# Substitutions in a minibinder against Scheffersomyces Phhb

The target was the Phhb protein of Scheffersomyces.

Target sequence: MSKLLGSKVVLEQLKVINSLGKTNRWSLQPLATNNGSSYLTAKYQLKTFKTTWKFLNEVAKTADELRHHPTIETTYNKIDIKLTTHDEENHVTELDLELAKAIEEIYTTKFDKSAS

Starting binder: QWEGEVDPGNVTVTLRDRRWRPPFVLRVRFVPPFLPPEIVFGGYRLRLSAETRRAMARAAARQ

Folding the sequences together gives this model.
């Protein structure tokens, strides 16, 4: 309750996060419930299987430091990330936004190839 | 620490870290022939035997 964010605040923060990579990859999606629950989601695609796992391990370190947990699905070089706060009835909180921003920073600074 | 569940029939591995609340969940779906002999994640190592990797390849071919 004290950590819940209105969708307008979330969308404003997602614009900031997405500007880091000049993308629209982070979005707010409703969960299939009737309580206003939601999650942040983004998809990443790396060039190789090895690089994908290096990125995943960086995300794991950052999640540990923030004490906040994502659900991640990965297939070869593709990553699907979902963030929500389970203890807040699966609503988006400041912790979700913090982690989303940190993940985008990891990608854009260490893994994004700007030569293209 | 991280724990791993191997599901060769669905060509997947699920890793969970129960130290956190709620747990960190990583679901891995493999696409043969890209089946590594081990997964290293968050300091956790999970070895995939040759038998397991063959089972995953067979399951993927049935799809």
């Amino acid at each position: 309750m004290s950590k819940l964010l209105g969708s307008k605040v979330v969308l404003e923060q997602l614009k900031v996060i997405n500007s880091l990579g000049k993308t629209n990859r982070w979005s707010l999606q409703p969960l299939a419930t009737n309580n206003g629950s939601s999650y942040l989601t983004a998809k990443y695609q790396l060039k190789t299987f090895k690089t994908t796992w290096k990125f995943l391990n960086e995300v794991a370190k950052t999640a540990d430091e923030l004490r906040h947990h994502p659900t991640i699905e990965t297939t070869y070089n593709k990553i699907d990330i979902k963030l929500t706060t389970h203890d807040e009835e699966n609503h988006v909180t400041e912790l979700d936004l913090e982690l989303a921003k940190a993940i985008e920073e990891i990608y854009t600074t260490k893994f994004d190839k700007s030569a293209s | 620490q991280w724990e791993g569940e191997v599901d060769p029939g669905n060509v997947t591995v699920t890793l969970r870290d129960r130290r956190w609340r709620p747990p960190f969940v990583l679901r891995v779906r493999f696409v043969p022939p890209f089946l590594p002999p081990e997964i290293v994640f968050g300091g956790y190592r999970l070895r995939l035997s040759a038998e397991t990797r063959r089972a995953m390849a067979r399951a993927a071919a049935r799809q």

All structures and binding outcomes described here were computed, and none was measured experimentally.

## 1. F34A

F34, in a binder loop, rested against the target's Y76. Replacing it with alanine was predicted to diminish binding. The alanine still reached Y76, but a methyl group probably offered less surface than a ring. The binder's P22 also lost its backbone hydrogen bond to target H69.

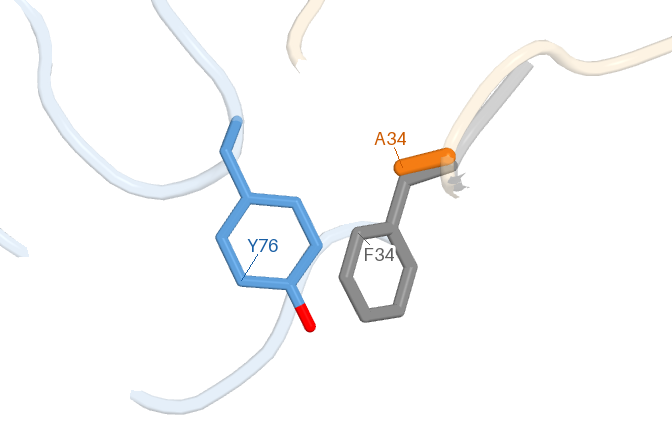
F34A beside target Y76, with the old side chain gray, the new one orange and target residues blue. Throughout, dashed lines are the polar contacts of just the one model drawn; a bond that most other predictions lack is treated as absent in the text.

## 2. F24I + V28D

Both positions lay in the binder's third strand, where F24 contacted target A60, A63, H69, P70 and I72, and V28 met W53 and T74. The mutant ranked far lower, and no reliable complex could be modelled. Removing a broad ring and placing a charge against tryptophan were both plausible causes.

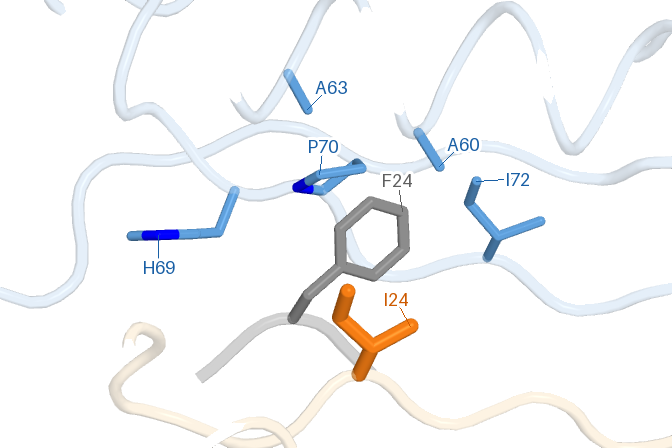
F24I overlaid on the earlier pose, with target A60, A63, H69, P70 and I72.

## 3. F34H + P37A

In the same binder loop, F34 touched target Y76, while P37 made no lasting contact. The ranking was essentially unchanged, and the starting sequence remained the working design. Histidine kept a ring against Y76 and A37 stayed clear of the target, although binder V25 lost its backbone hydrogen bond to target P70.

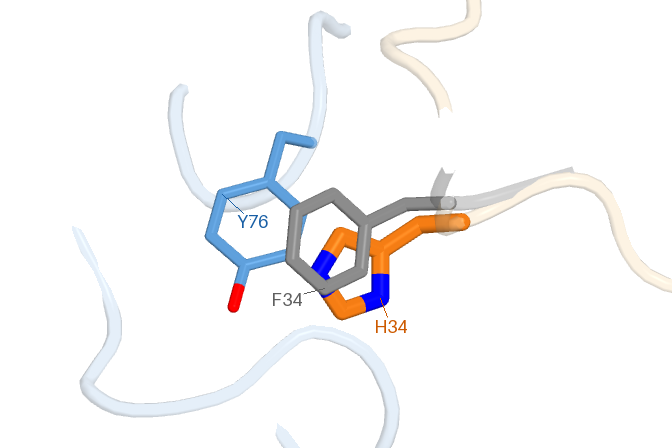
F34H beside target Y76.

## 4. F34H + G42A

The substitution facing target Y76 was next paired with one at G42, a binder loop residue whose backbone hydrogen-bonded to target N57. This mutant ranked higher and became the working design. Both contacts survived, and binder P23 gained a backbone hydrogen bond to target H69, while the bond from V25 to target P70 was lost. Alanine may have stiffened the loop, but this mutant alone could not separate the two substitutions.

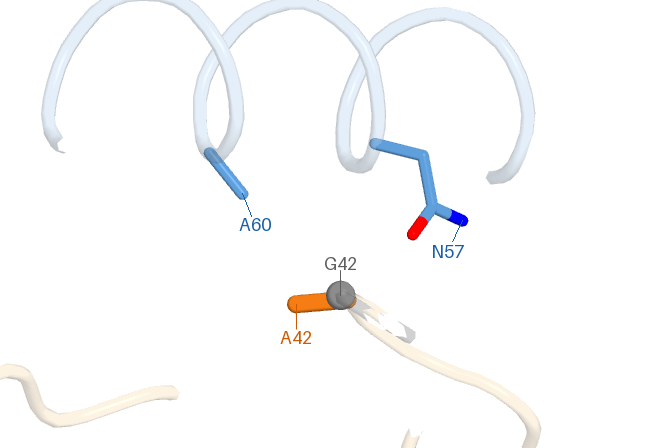
G42A with target N57 and A60.

## 5. F41N

F41, in the binder's fourth strand, lay against W53, L56, N57 and A60 of a target helix. Asparagine was predicted to diminish binding sharply, leaving no dependable pose. A small polar amide probably could not cover this largely hydrophobic surface.

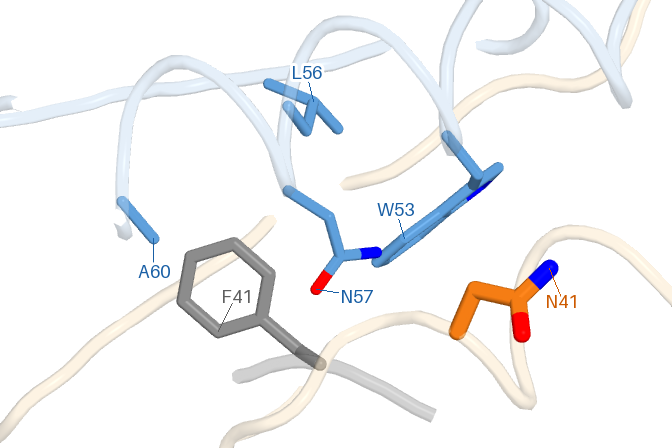
F41N overlaid on the earlier pose, with target W53, L56, N57 and A60.

## 6. L26M + F41Y

Binder L26, in the third strand, touched target W53 and I72, and F41 shared W53 in its helical patch. Together the substitutions ranked far lower. Methionine additionally reached target L56, but tyrosine retained only A60, and the binder's F24 and W20 lost helix contacts. The hydroxyl may have been hard to bury, though methionine could also have displaced the ring.

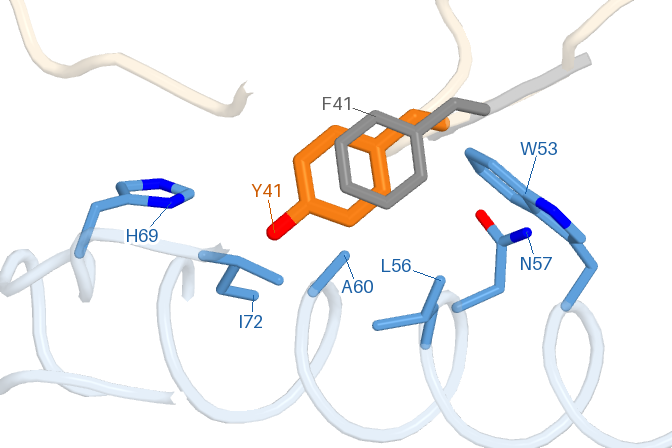
F41Y with target W53, L56, N57, A60, H69 and I72.

## 7. P22D + V40D

The binder's loop residue P22 contacted target H69 and H86 and made a backbone hydrogen bond to H69; V40, in the fourth strand, only grazed W53 and N57. Predicted binding fell steeply, and no trustworthy pose emerged. Aspartate lacks proline's rigidity and is poorly suited to strands, so either substitution might have been responsible.

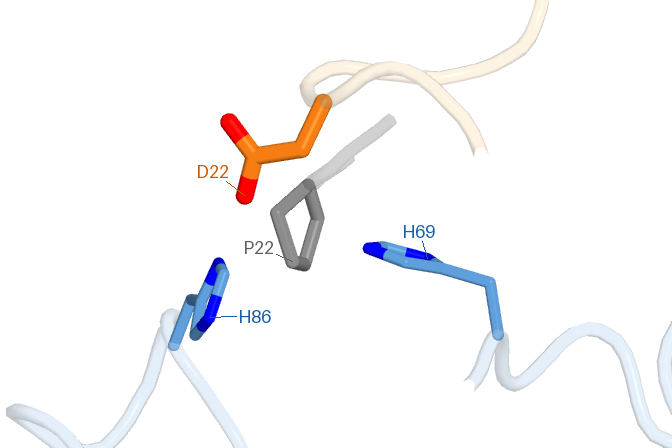
P22D with target H69 and H86.

## 8. P37A

Binder P37, which had no stable target contact, was now replaced alone. The substitution was predicted to boost binding and joined H34 and A42 in the working design. The contacts did not explain this: alanine touched nothing steadily, and binder W20, P22 and P23 each lost an interaction. Since this design differed from the lower-ranked mutant 3 only by G42A, that substitution also appeared beneficial.

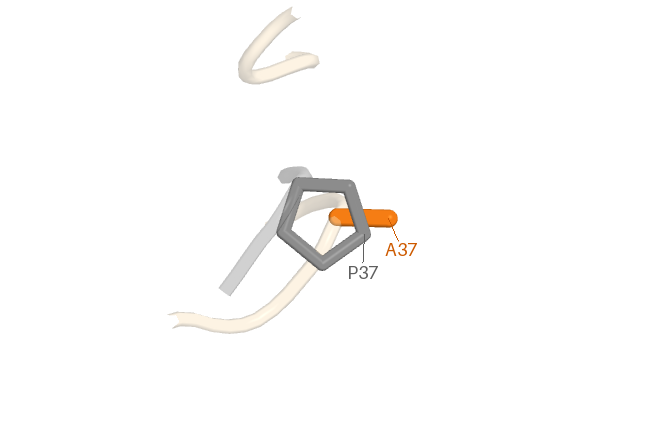
P37A, with no target residue near enough to show.

## 9. V31Y

V31, in the loop after the binder's third strand, brushed target T75 and Y76. With tyrosine there, the mutant ranked lower. The new ring only skimmed T75, so its bulk apparently found no useful surface, although binder F41 gained contact with target N57.

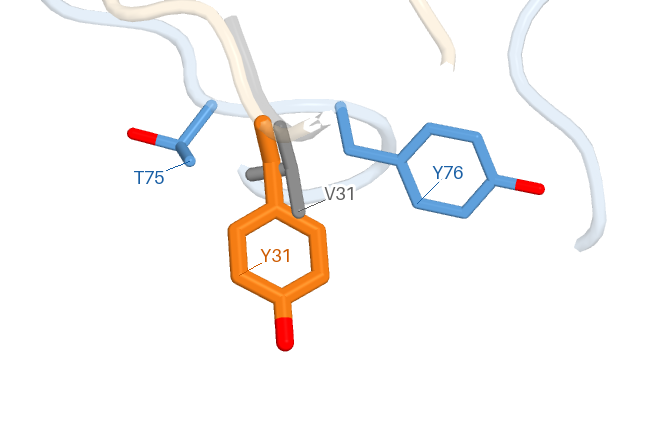
V31Y with target T75 and Y76.

## 10. P22T

Binder P22 leaned on target H86 and hydrogen-bonded to H69 through its backbone. Threonine was predicted to diminish binding greatly. The hydrogen bond persisted but the H86 contact vanished, and binder W20 left target R67 while gaining a hydrogen bond to D64. Proline's ring probably both supplied packing and held the loop in shape.

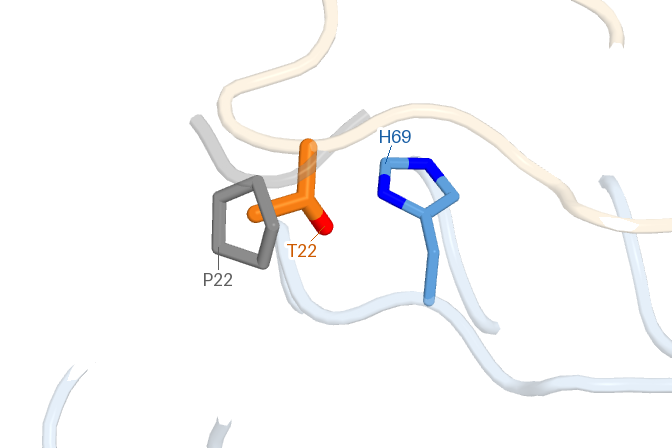
P22T with target H69, the old binder overlaid on the new pose.

## 11. F24N

The binder's F24 spanned target A60, A63, H69, P70 and I72. The asparagine mutant ranked lower. Its amide hydrogen-bonded to H69 and touched only that residue, while binder P22 lost its own bond there. New interactions, including a salt bridge from binder R27 to target E73, seemingly could not replace the ring's hydrophobic coverage.

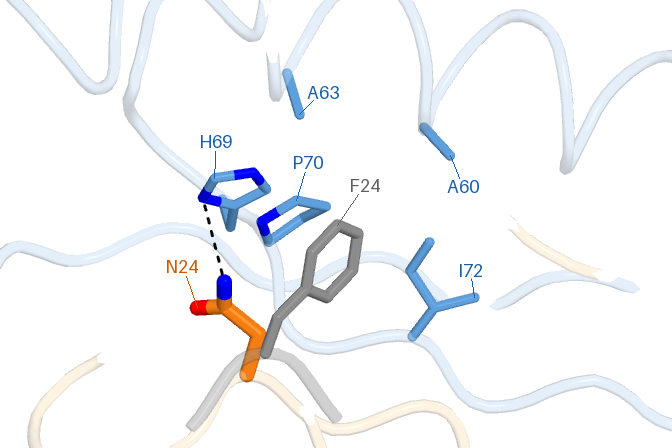
F24N with target A60, A63, H69, P70 and I72.

## 12. R29Q

R29, in the binder's third strand, paired through its backbone with target T74 and lay against T75. Glutamine left predicted binding about the same and was not retained. Both interactions remained, and binder R27 formed a salt bridge with target E73. The positive charge at position 29 thus seemed dispensable.

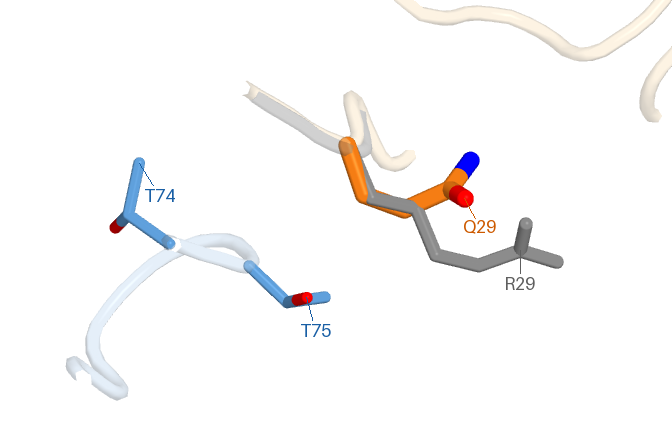
R29Q with target T74 and T75.

## 13. R27Y

Midway along that strand, binder R27 made backbone hydrogen bonds to target I72 and T74 and rested on E73. Tyrosine was predicted to boost binding substantially and entered the working design. It kept these interactions and added target T71, suggesting that a flat ring covered this strand face better than a flexible, charged chain. Binder W20 gained contacts with target D64 and H68, and P23 regained its bond to H69, although F24 left A60.

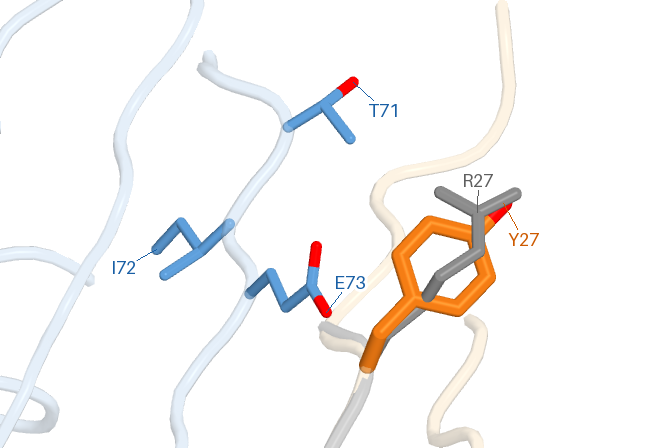
R27Y with target T71, I72 and E73.

## 14. R29A + I39L

Binder R29 now hydrogen-bonded to the backbones of target T74 and Y76 and touched T75, while I39, in the fourth strand, met W53. The pair ranked far below the working design. Both side-chain contacts persisted, but the bond to Y76 disappeared, as did the latest gains at binder W20 and P23. Both replacements favor strands less than the originals, which may have loosened the binder's sheet.

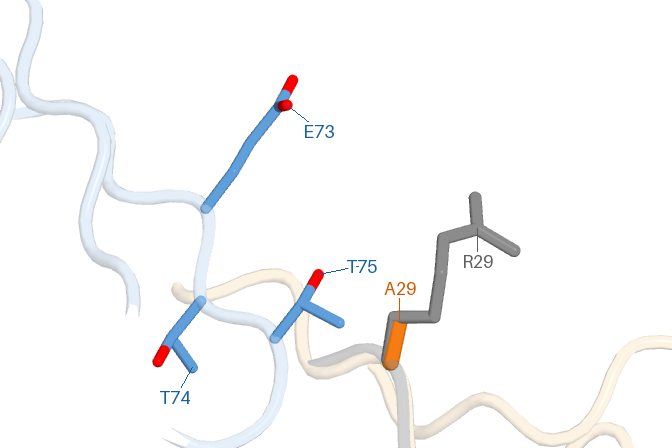
R29A with target E73, T74 and T75.

## 15. H34I

The binder's loop residue H34 sat against target Y76. Isoleucine brought a large drop in predicted binding. It still touched Y76, but distant binder W20 lost target D64, H68 and H69. Taken with the alanine result, this suggested that a flat ring at position 34 helped to seat the whole binder.

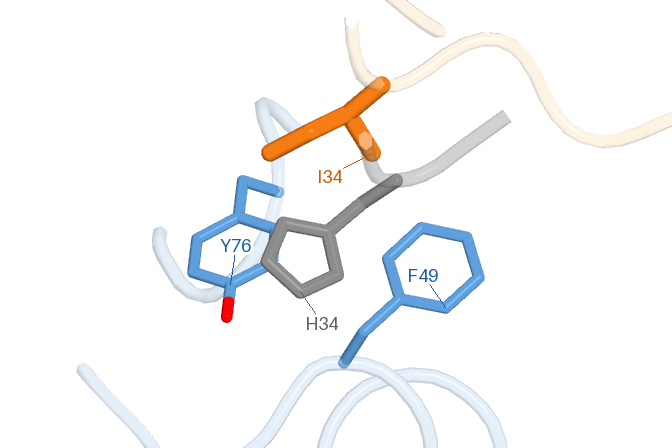
H34I with target F49 and Y76.

## 16. V25L + V28L

In the binder's third strand, V25 paired with the backbone of target I72, and V28 contacted W53 and T74. The double leucine mutant ranked much lower. These interactions held, but binder W20, P23 and V31 lost contacts on either side of the strand. Valine's compact, branched shape may have suited the pairing better at one or both positions.

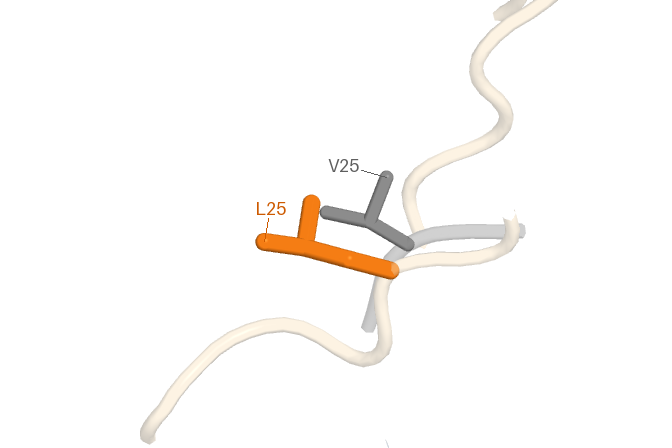
V25L, with no target residue near enough to show.

## 17. F24L + I39W

Binder F24 covered target A63, H69, P70 and I72, and I39 adjoined W53. The combination was predicted to diminish binding severely. Leucine reached only H69 and P70, tryptophan gained no partner beyond W53, and binder P22 lost its bond to H69. Reduced coverage at 24 or crowding at 39 could have been the cause.

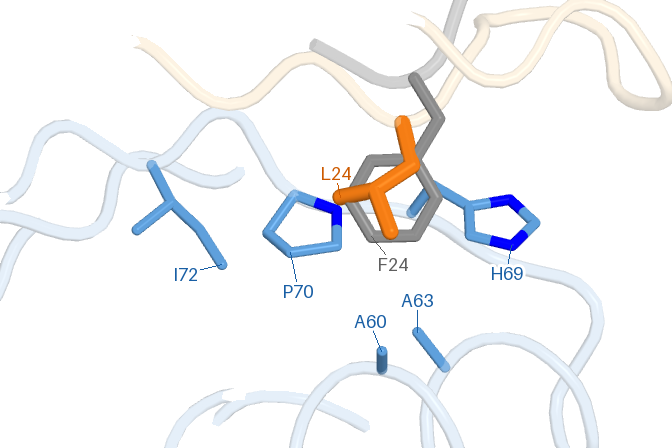
F24L with target A60, A63, H69, P70 and I72.

## 18. V28Q

Binder V28, nestled against target W53 and T74, was replaced on its own. Glutamine ranked far lower. It touched the same residues, but binder W20, Y27 and V31 lost target H68, T71 and Y76, respectively. As with the aspartate and leucine mutants, the site seemed to prefer a small, branched, nonpolar side chain.

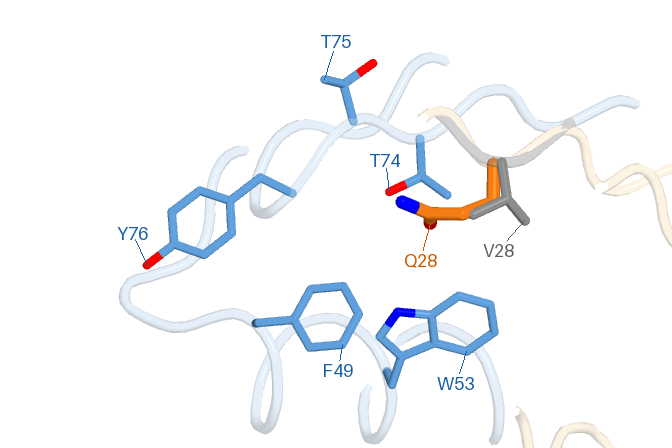
V28Q with target F49, W53, T74, T75 and Y76.

## Final design and the preferences of the target

The best design was mutant 13, carrying R27Y + F34H + P37A + G42A. It ranked far above the start, and its interface was predicted with confidence.

Final binder: QWEGEVDPGNVTVTLRDRRWRPPFVLYVRFVPPHLPAEIVFAGYRLRLSAETRRAMARAAARQ

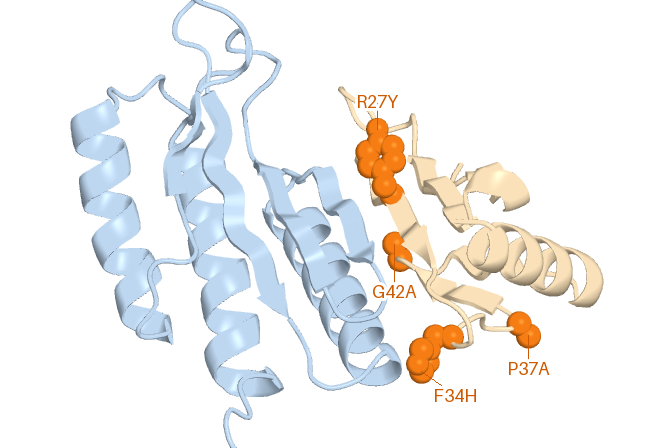
The final complex, with the target pale blue, the binder pale orange and the substituted side chains as orange spheres.

The predictions favored a binder strand paired with the target's backbone at I72, T74 and Y76, with hydrophobic side chains covering the adjacent helix. Phenylalanine was preferred at binder position 24, over target A63, H69, P70 and I72, and at 41, over W53, L56 and A60. Valine was favored at 28, beside target W53, which binder L26 and I39 also contacted. Tyrosine at 27, across target T71 and E73, gave the largest predicted gain.

In the binder's loops, the predictions favored proline at 22 near target H69 and H86, a flat ring at 34 against Y76, and alanine at 37 and 42. Position 29 tolerated glutamine. They argued against polar replacements at 22, 24, 28 and 41, alanine or isoleucine at 34, and tyrosine at 31. Keeping a local contact was often insufficient, since several lower-ranked mutants did so while losing contacts elsewhere, notably between binder W20 and the target's H68.